# Designing a Minibinder Against a Spirosoma Transcriptional Regulator

The target is a transcriptional regulator from the bacterium Spirosoma, and the chain shown may be only one domain of it. Every structure and binding effect described here was computed, not measured in a laboratory.

Target sequence: MSYDPHDRFRAAVRQLCRLPDTASALDITQAFVEVRTEMHCLLDSVEDDDVVPYIPAGRLVEEICKTELVAYLEGDDSALWRLRNKVKQAAKLLP

Starting minibinder: RRRWRRFRRRRRFYIFFRRLAKRFFKALKSNLEEKVRQAKAAFNQFFFDVTTTTAAGEDDDEEERAEIEEIMEDFYELFLLFLAAGRKDNNQ

Predicted starting complex, target first:
Amino acid sequence: MSYDPHDRFRAAVRQLCRLPDTASALDITQAFVEVRTEMHCLLDSVEDDDVVPYIPAGRLVEEICKTELVAYLEGDDSALWRLRNKVKQAAKLLP
Amino acid sequence: RRRWRRFRRRRRFYIFFRRLAKRFFKALKSNLEEKVRQAKAAFNQFFFDVTTTTAAGEDDDEEERAEIEEIMEDFYELFLLFLAAGRKDNNQ
Repeated sequence: MSYDPHDRFRAAVRQLCRLPDTASALDITQAFVEVRTEMHCLLDSVEDDDVVPYIPAGRLVEEICKTELVAYLEGDDSALWRLRNKVKQAAKLLP
Repeated sequence: RRRWRRFRRRRRFYIFFRRLAKRFFKALKSNLEEKVRQAKAAFNQFFFDVTTTTAAGEDDDEEERAEIEEIMEDFYELFLLFLAAGRKDNNQ
């Protein structure tokens, strides 16, 4: 198990993206909540003076929670593909 | 700047509520209303225990209560997402 919060966040992203398209909505939601939790842990691990470059990634994860995840849970199965892509985008936004 | 401090100050409450959420949602498929009541009761007991153990100056109590209420709102948003996930799975 890695103690580096960057590695932990990237691992959570990989777990979500490895789930098959047939995964249950509960499994998808659980995996995304782990991504969100590890983003909060990562932001908490960064000194206040160094946090600003991390904020775009943090905001994107919160926006996904309110948009693509909700759309997926409301029946728009195509939102799952968008959710995974935007989570990968959030990982690329990290400094 | 206040958003980043909120994330940092709430970390220990987040860990606790994440653990509660996992247990709660494993059982949720069969009795949503009862599990909502149980989650509220567990949260209220946790809030009471934290405020009693913290032993408070009134300024600290009000800020901590406001932070706990924000955490509670966040927990309910996550809870509603897991309820919706359970409903989506049950429709299949």

## The site and the starting design

The target's site is mostly helical and mixes two characters. Greasy residues such as L26, V33, L43, V51, I55 and L73 sit among acidic ones: D27, E34, E38, D44, D48, E62 and D77. A binder therefore needs both hydrophobic and charged side chains, each in the right place.

The starting binder met this site with its N-terminal loop, helix 1 and helix 3. In the loop, W4 packed on the target's V51 and I55. On helix 1, R11 paired with D44 and R18 with E34. On helix 3, F82 covered T29, Q30 and V33, while K88 paired with D77. Each candidate below was compared with the current lead, meaning the best design up to that point.

## F7N + A85L

The F7N + A85L change seemed to hurt predicted binding, and by a large margin, so the starting design remained the lead. F7, in the loop, had packed on the target's H40 and L43; A85, on helix 3, had sat against A25 and L26. The mutant gave no trustworthy pose, so its new contacts are unknown. Leucine's extra bulk at 85 may have been hard to fit, but the pair cannot be separated.

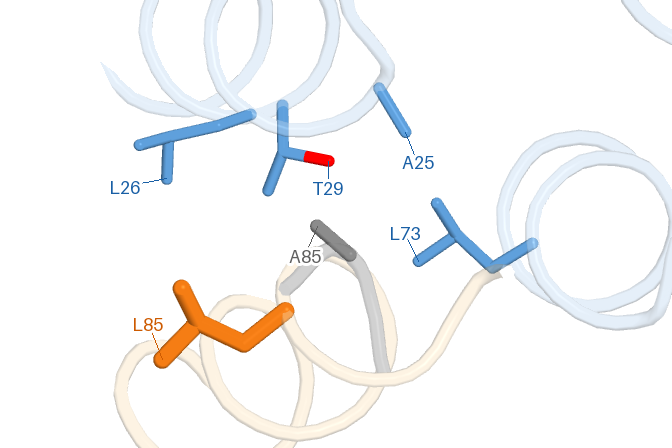
A85L near target residues A25, L26, T29 and L73, with the old side chain in gray, the new one in orange and the target's residues in blue. These views use one predicted model apiece and draw its polar contacts as dashes; the description keeps to bonds found in a majority of the models.

## A39V

The predicted binding outcome for A39V, set against the current lead, was a wash, and the mutation was not kept. Position 39 lies on helix 2 and had no steady contact with the target as either alanine or valine. Elsewhere, the binder's R8 lost a hydrogen bond to the backbone of V46. A small greasy residue replaced another away from the interface, which probably explains the indifference.

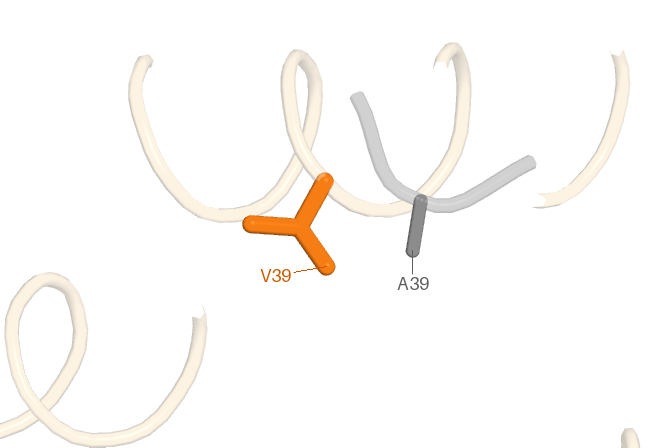
A39V on helix 2, with no target residue close enough to be drawn.

## L81F + A85L

Predicted binding verdict for L81F + A85L in the binder: much worsened, and the lead stood. Both positions are on helix 3, where L81 had packed on the target's L73 and A85 on A25 and L26. Again the model offered no dependable pose. Both mutations add bulk to a surface already in contact, so crowding is a reasonable suspicion. A85L had now appeared in two candidates, but never alone.

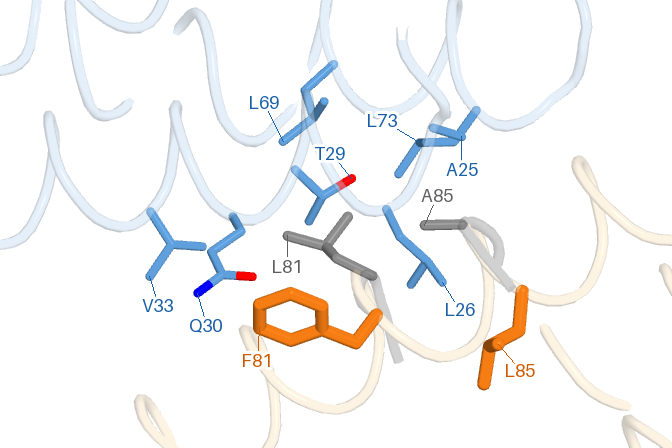
L81F and A85L near target residues A25, L26, T29, Q30, V33, L69 and L73.

## L78K + F82M + A85P

In this model, L78K + F82M + A85P appeared to leave the binder much worse at binding the target, so it was dropped. All three sit on helix 3. L78 had made only marginal contact with the target's V33 and R36, F82 had packed on T29, Q30 and V33, and A85 on A25 and L26. No reliable complex was predicted. Proline commonly disrupts helices, so A85P is a plausible contributor, though the candidate does not isolate it.

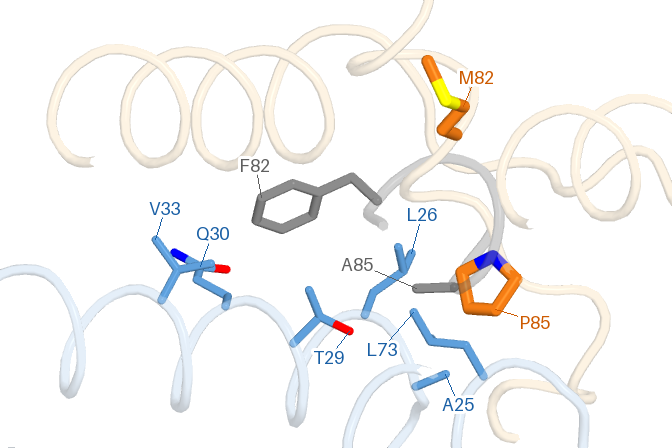
F82M and A85P near target residues A25, L26, T29, Q30, V33 and L73.

## F25T + L81A + F82L

The F25T + L81A + F82L change seemed to help predicted binding, and this candidate became the current lead. On helix 1, F25 had no steady target contact, whereas T25 packed on L26 and hydrogen-bonded to Q30. On helix 3, A81 kept only slight contact with T29, L69 and L73, and L82 packed on T29 alone. Meanwhile I15 gained packing on C41, F17 on V33 and R18 on E34, while K88 lost its hydrogen bond to the backbone of Y72. Threonine's polar group may suit Q30 better than phenylalanine could, but the credit belongs to the trio.

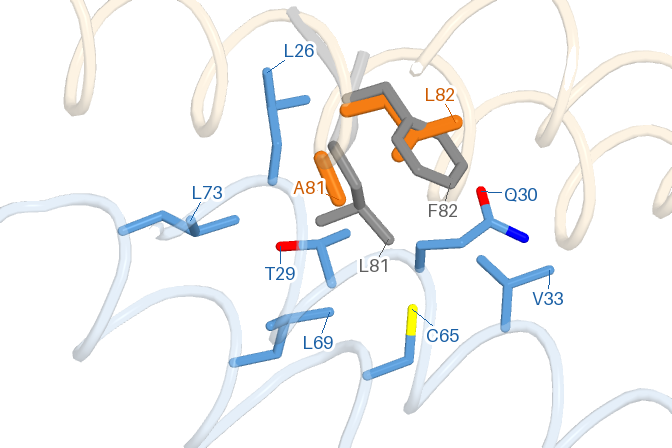
L81A and F82L near target residues L26, T29, Q30, V33, C65, L69 and L73.

## T25S + L82E

The predicted outcome for T25S + L82E, compared with the current lead, was a large loss, and the lead was unchanged. T25 had packed on the target's L26 and bonded to Q30; L82 had packed on T29. The mutant's pose could not be trusted. Serine keeps a hydroxyl group, but L82E puts a negative charge where a greasy side chain had packed, which may have been costly. The two effects remain tangled.

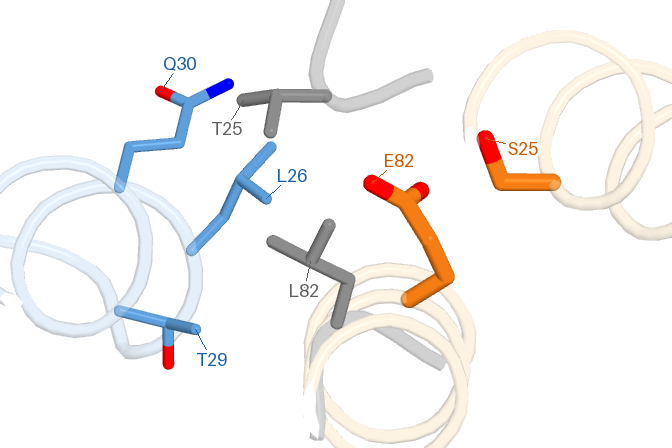
T25S and L82E near target residues L26, T29 and Q30.

## I71Q

Predicted binding verdict for I71Q in the binder: improved, and the mutation was carried forward. Position 71, on helix 3, had no steady target contact before or after. The one recorded gain was elsewhere, where L78 now packed on V33. Contacts at the mutated position do not explain the result; perhaps a polar glutamine simply suited an exposed position better than isoleucine.

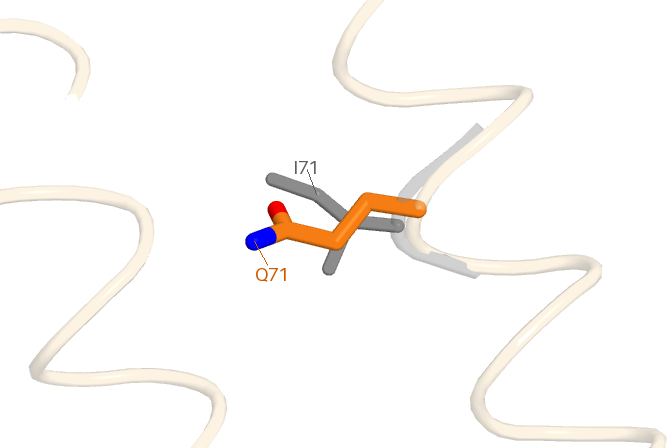
I71Q on helix 3, with no target residue close enough to be drawn.

## L78M + D89G

In this model, L78M + D89G appeared to leave the binder much worse at binding the target, and it was not adopted. On helix 3, M78 kept L78's packing on F32, V33, R36 and C65. At 89 the change was stark: D89 had packed on S24 and A25 and hydrogen-bonded to the backbone of A25 and L26, and G89 had no steady contact. T25 and L82 gained packing on Q30, while R11 and I15 lost C41 and K29 lost L26. Glycine has no side chain to replace aspartate's bonds, so D89G is the likelier culprit, though not proven.

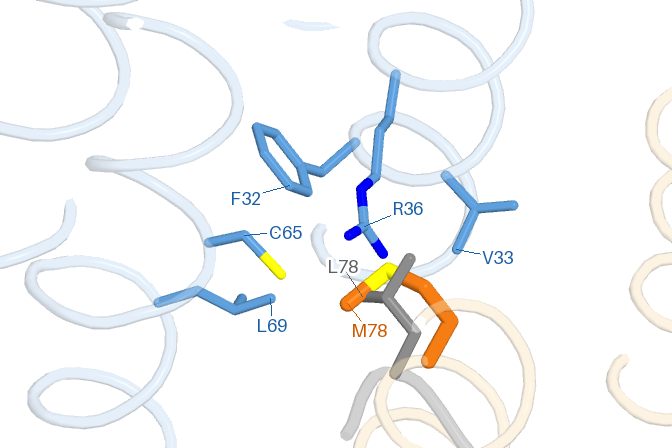
L78M near target residues F32, V33, R36, C65 and L69.

## F7H + R8N

The F7H + R8N change seemed to do nothing overall to predicted binding, and the lead stayed in place. In the loop, F7 had packed on the target's L43, while H7 packed on D44; R8 had packed on D44, while N8 held nothing steadily. R11 lost its packing on C41 and D44, and Y14 lost R36. In return, R3 formed a salt bridge with D48, R10 formed one with D44, and D74 packed on R36. The new charge pairs may have offset the losses.

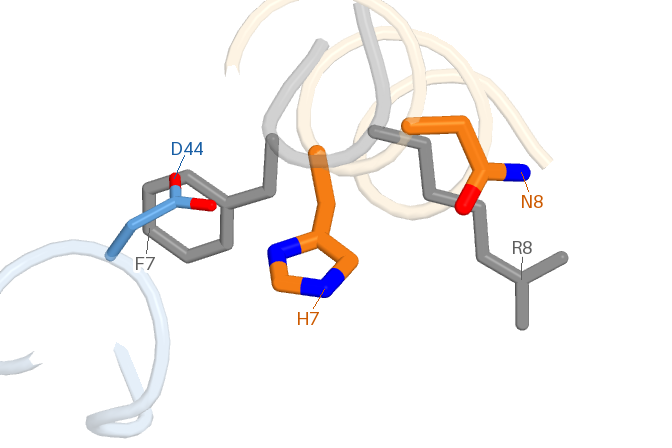
F7H and R8N near target residue D44.

## Y14I + K22R

The predicted outcome for Y14I + K22R, measured against the current lead, was a wash, so neither mutation was kept. On helix 1, Y14 had packed on R36 and H40 and hydrogen-bonded to H40; I14 only packed on H40. R22 preserved K22's salt bridge with E34, as expected when one positive side chain replaces another. T25 gained packing on Q30, but R11 and I15 lost C41 and F17 lost V33.

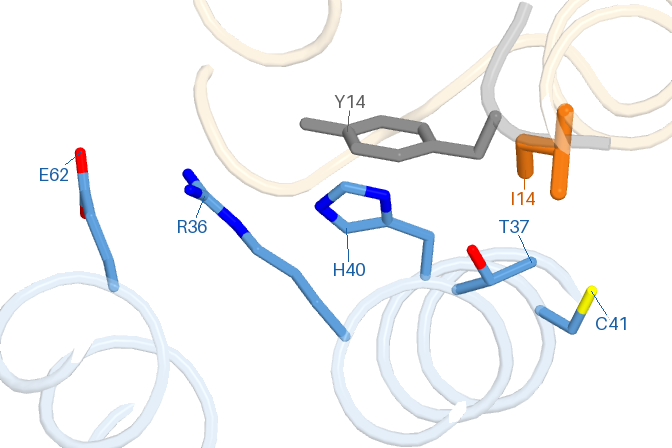
Y14I near target residues R36, T37, H40, C41 and E62.

## A21K + K29S

Predicted binding verdict for A21K + K29S in the binder: steady, with the lead retained. On helix 1, A21 had only grazed the target's Q30 and V33, while K21 packed on L26 and Q30. K29 had packed on L26 and paired with D27; S29 did neither. The pose also shifted: R3 paired with E47, R6 paired with D44 and F7 packed on C41, while R11 lost its packing on D44 and Y14 lost R36 and its bond to H40. Uncharged serine cannot form a salt bridge, but the new pairs elsewhere may have compensated.

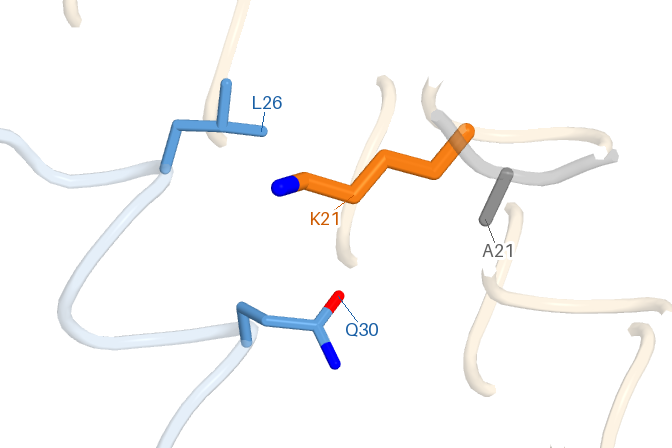
A21K near target residues L26 and Q30.

## F75Y

In this model, F75Y appeared to leave the binder no better or worse at binding the target, and F75 was retained. This helix 3 residue had packed on the target's R36, a contact that tyrosine kept only faintly. Y14 moved from R36 to C41 and hydrogen-bonded to D44, T25 packed on Q30, and R11 lost its packing on C41 and D44. Both side chains are aromatic, which may be why so little changed overall.

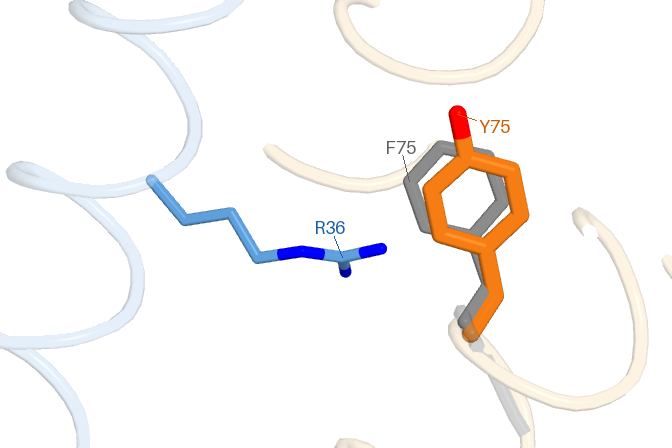
F75Y near target residue R36.

## K22R + D74T

The K22R + D74T change seemed to help predicted binding, and both mutations entered the current lead. On helix 1, R22 kept the salt bridge with E34, and its backbone gained a hydrogen bond to Q30. On helix 3, D74 had paired with the target's K66 but sat near E62, another negative charge; T74 packed on C65 instead. R18 gained packing on V33, while Y14 lost its bond to H40 and L78 lost V33. Relief from the repulsion by E62 may have outweighed the lost pair with K66, but D74T was not tested alone.

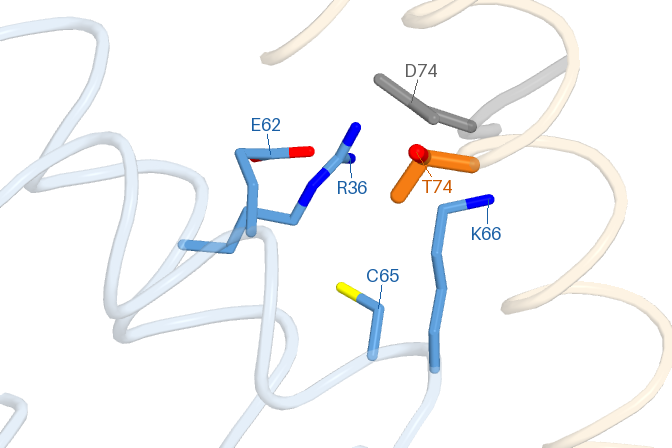
D74T near target residues R36, E62, C65 and K66.

## T25H + F75Y + L80K

The predicted outcome for T25H + F75Y + L80K, with the current lead as the reference, was a loss, and the lead was kept. On helix 1, T25 had bonded to Q30; H25 packed on L26 and Q30 and bonded to D27. On helix 3, Y75 still packed on R36, and position 80 had no steady contact either way. W4 gained I55, R8 bonded to the backbone of L43 and Y14 packed on C41, while R11 lost C41 and D44 and Y14 lost R36. These mixed contacts do not explain the decline.

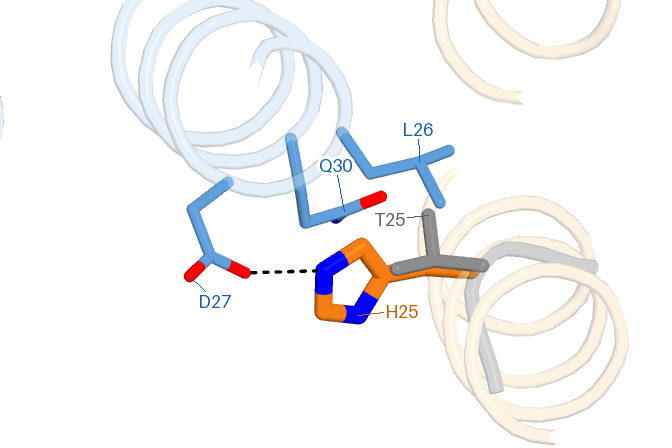
T25H near target residues L26, D27 and Q30.

## R18A

Predicted binding verdict for R18A in the binder: steady, and R18 stayed. On helix 1, R18 had packed on V33, E34 and T37 and paired with E34 and E38, but it also sat near the target's own R8, a like charge. A18 packed only on T37. Elsewhere, the binder's W4 packed on I55 and its R8 bonded to the backbone of L43. Losing the repulsion may have helped to balance the lost salt bridges.

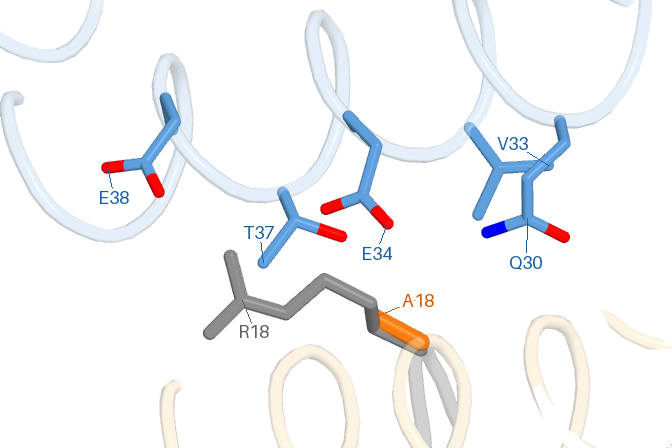
R18A near target residues Q30, V33, E34, T37 and E38.

## A21S + V50F + E77L

In this model, A21S + V50F + E77L appeared to leave the binder much worse at binding the target, so it went no further. Before the change, A21 on helix 1 had brushed Q30 and V33, V50 on helix 2 had touched nothing steadily, and E77 on helix 3 had lightly contacted K66. The predicted pose was too uncertain to interpret. E77L removes a negative charge near a positive one, a possible cost, but any of the three could matter.

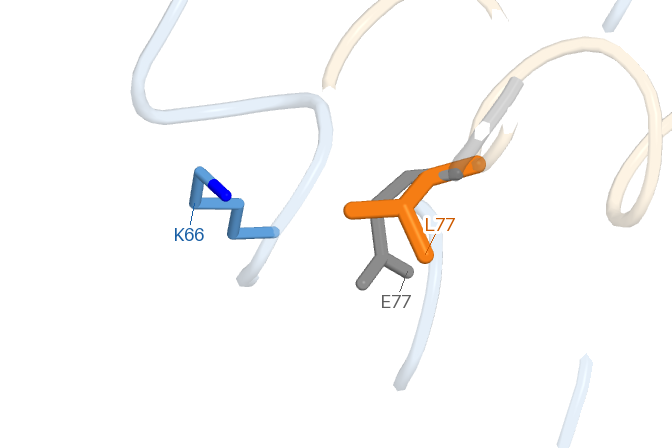
E77L near target residue K66.

## R1V

The R1V change seemed to do nothing to predicted binding, and R1 remained in the lead. This residue begins the N-terminal loop and had no steady target contact as either arginine or valine. With no contact to lose or gain, a neutral result is unsurprising.

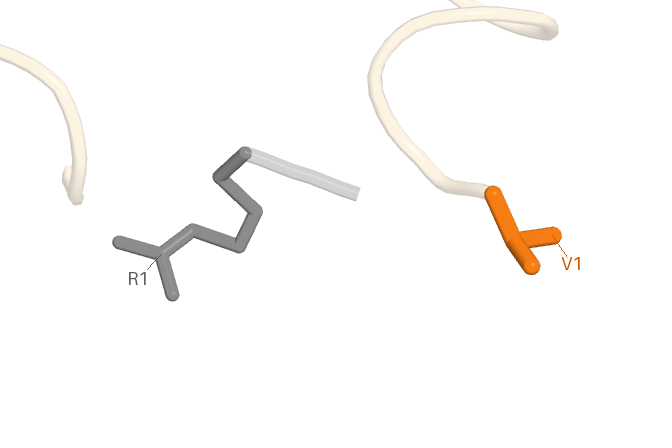
R1V at the start of the loop, with no target residue close enough to be drawn.

## R1V + R8A

The predicted outcome for R1V + R8A, compared with the current lead, was a gain, and both mutations were carried forward. V1 now lightly touched I55 and R59. R8 had packed on the target's D44; A8 instead made a hydrogen bond to H40 through its backbone. W4 gained packing on H40, I55 and G58. Since R1V alone had been neutral, the gain points to R8A or to the two together. Perhaps the smaller alanine let the loop settle more closely.

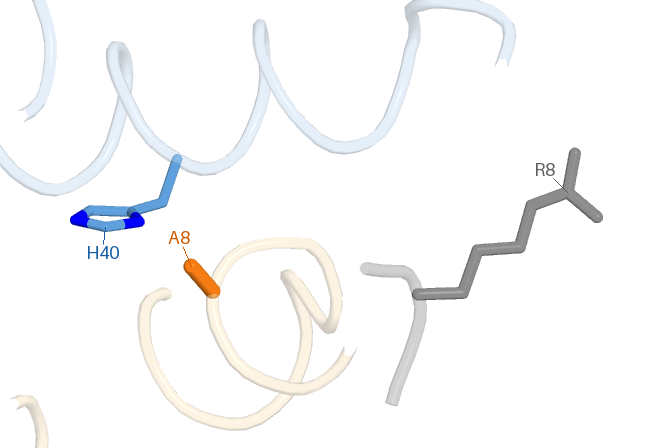
R8A near target residue H40.

## The final design

This last candidate was the best overall, with predicted binding far better than the starting design's. It carries R1V, R8A, K22R, F25T, I71Q, D74T, L81A and F82L.

Final minibinder: VRRWRRFARRRRFYIFFRRLARRFTKALKSNLEEKVRQAKAAFNQFFFDVTTTTAAGEDDDEEERAEIEEQMETFYELFLALLAAGRKDNNQ

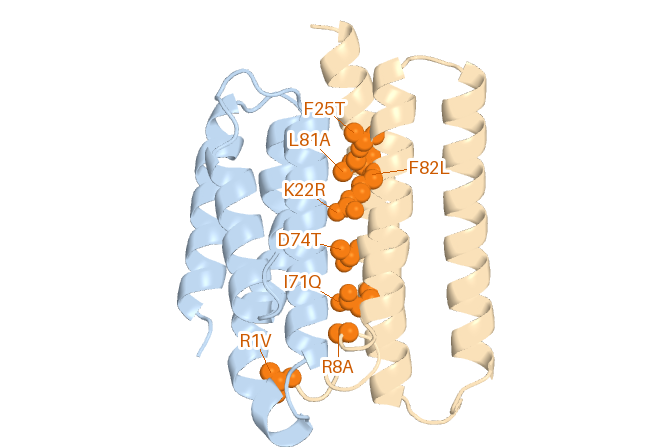
The whole final complex, with the target in pale blue, the binder in pale orange and the side chains that differ from the start as orange spheres.

## What this target wants from a binder

The predictions favor a binder that joins greasy packing to well-placed charge. In the loop, they favor an aromatic W4 over H40, L43, I55 and G58, with a small residue at 8. Position 7 is less clear: histidine was tolerated alongside R8N, while asparagine appeared only in a poor pair.

On helix 1, positive side chains suit the acidic stretch: R11 faces D44, R22 faces E34 and K29 faces D27. Yet R18A and the pair containing K29S were neutral, so no single salt bridge there looks indispensable. Threonine at 25, bonded to Q30, is the best-supported choice, although its alternatives were tested only in combination.

On helix 3, the predictions favor a small A85 against A25 and L26; every candidate that altered it fared much worse, always with other mutations present. They also favor keeping D89, whose side chain bonds to the backbone of A25 and L26, and a greasy residue at 82 rather than a charged one. Threonine at 74 seems preferable to aspartate near E62, while E77 pairs usefully with K66. Position 75 accepts either phenylalanine or tyrosine on its own.

The main things to avoid, then, are bulk or proline at 85, negative charge at 82 and the loss of D89's side chain. Each warning comes from combined mutations, so each is best treated as a strong suspicion and tested alone.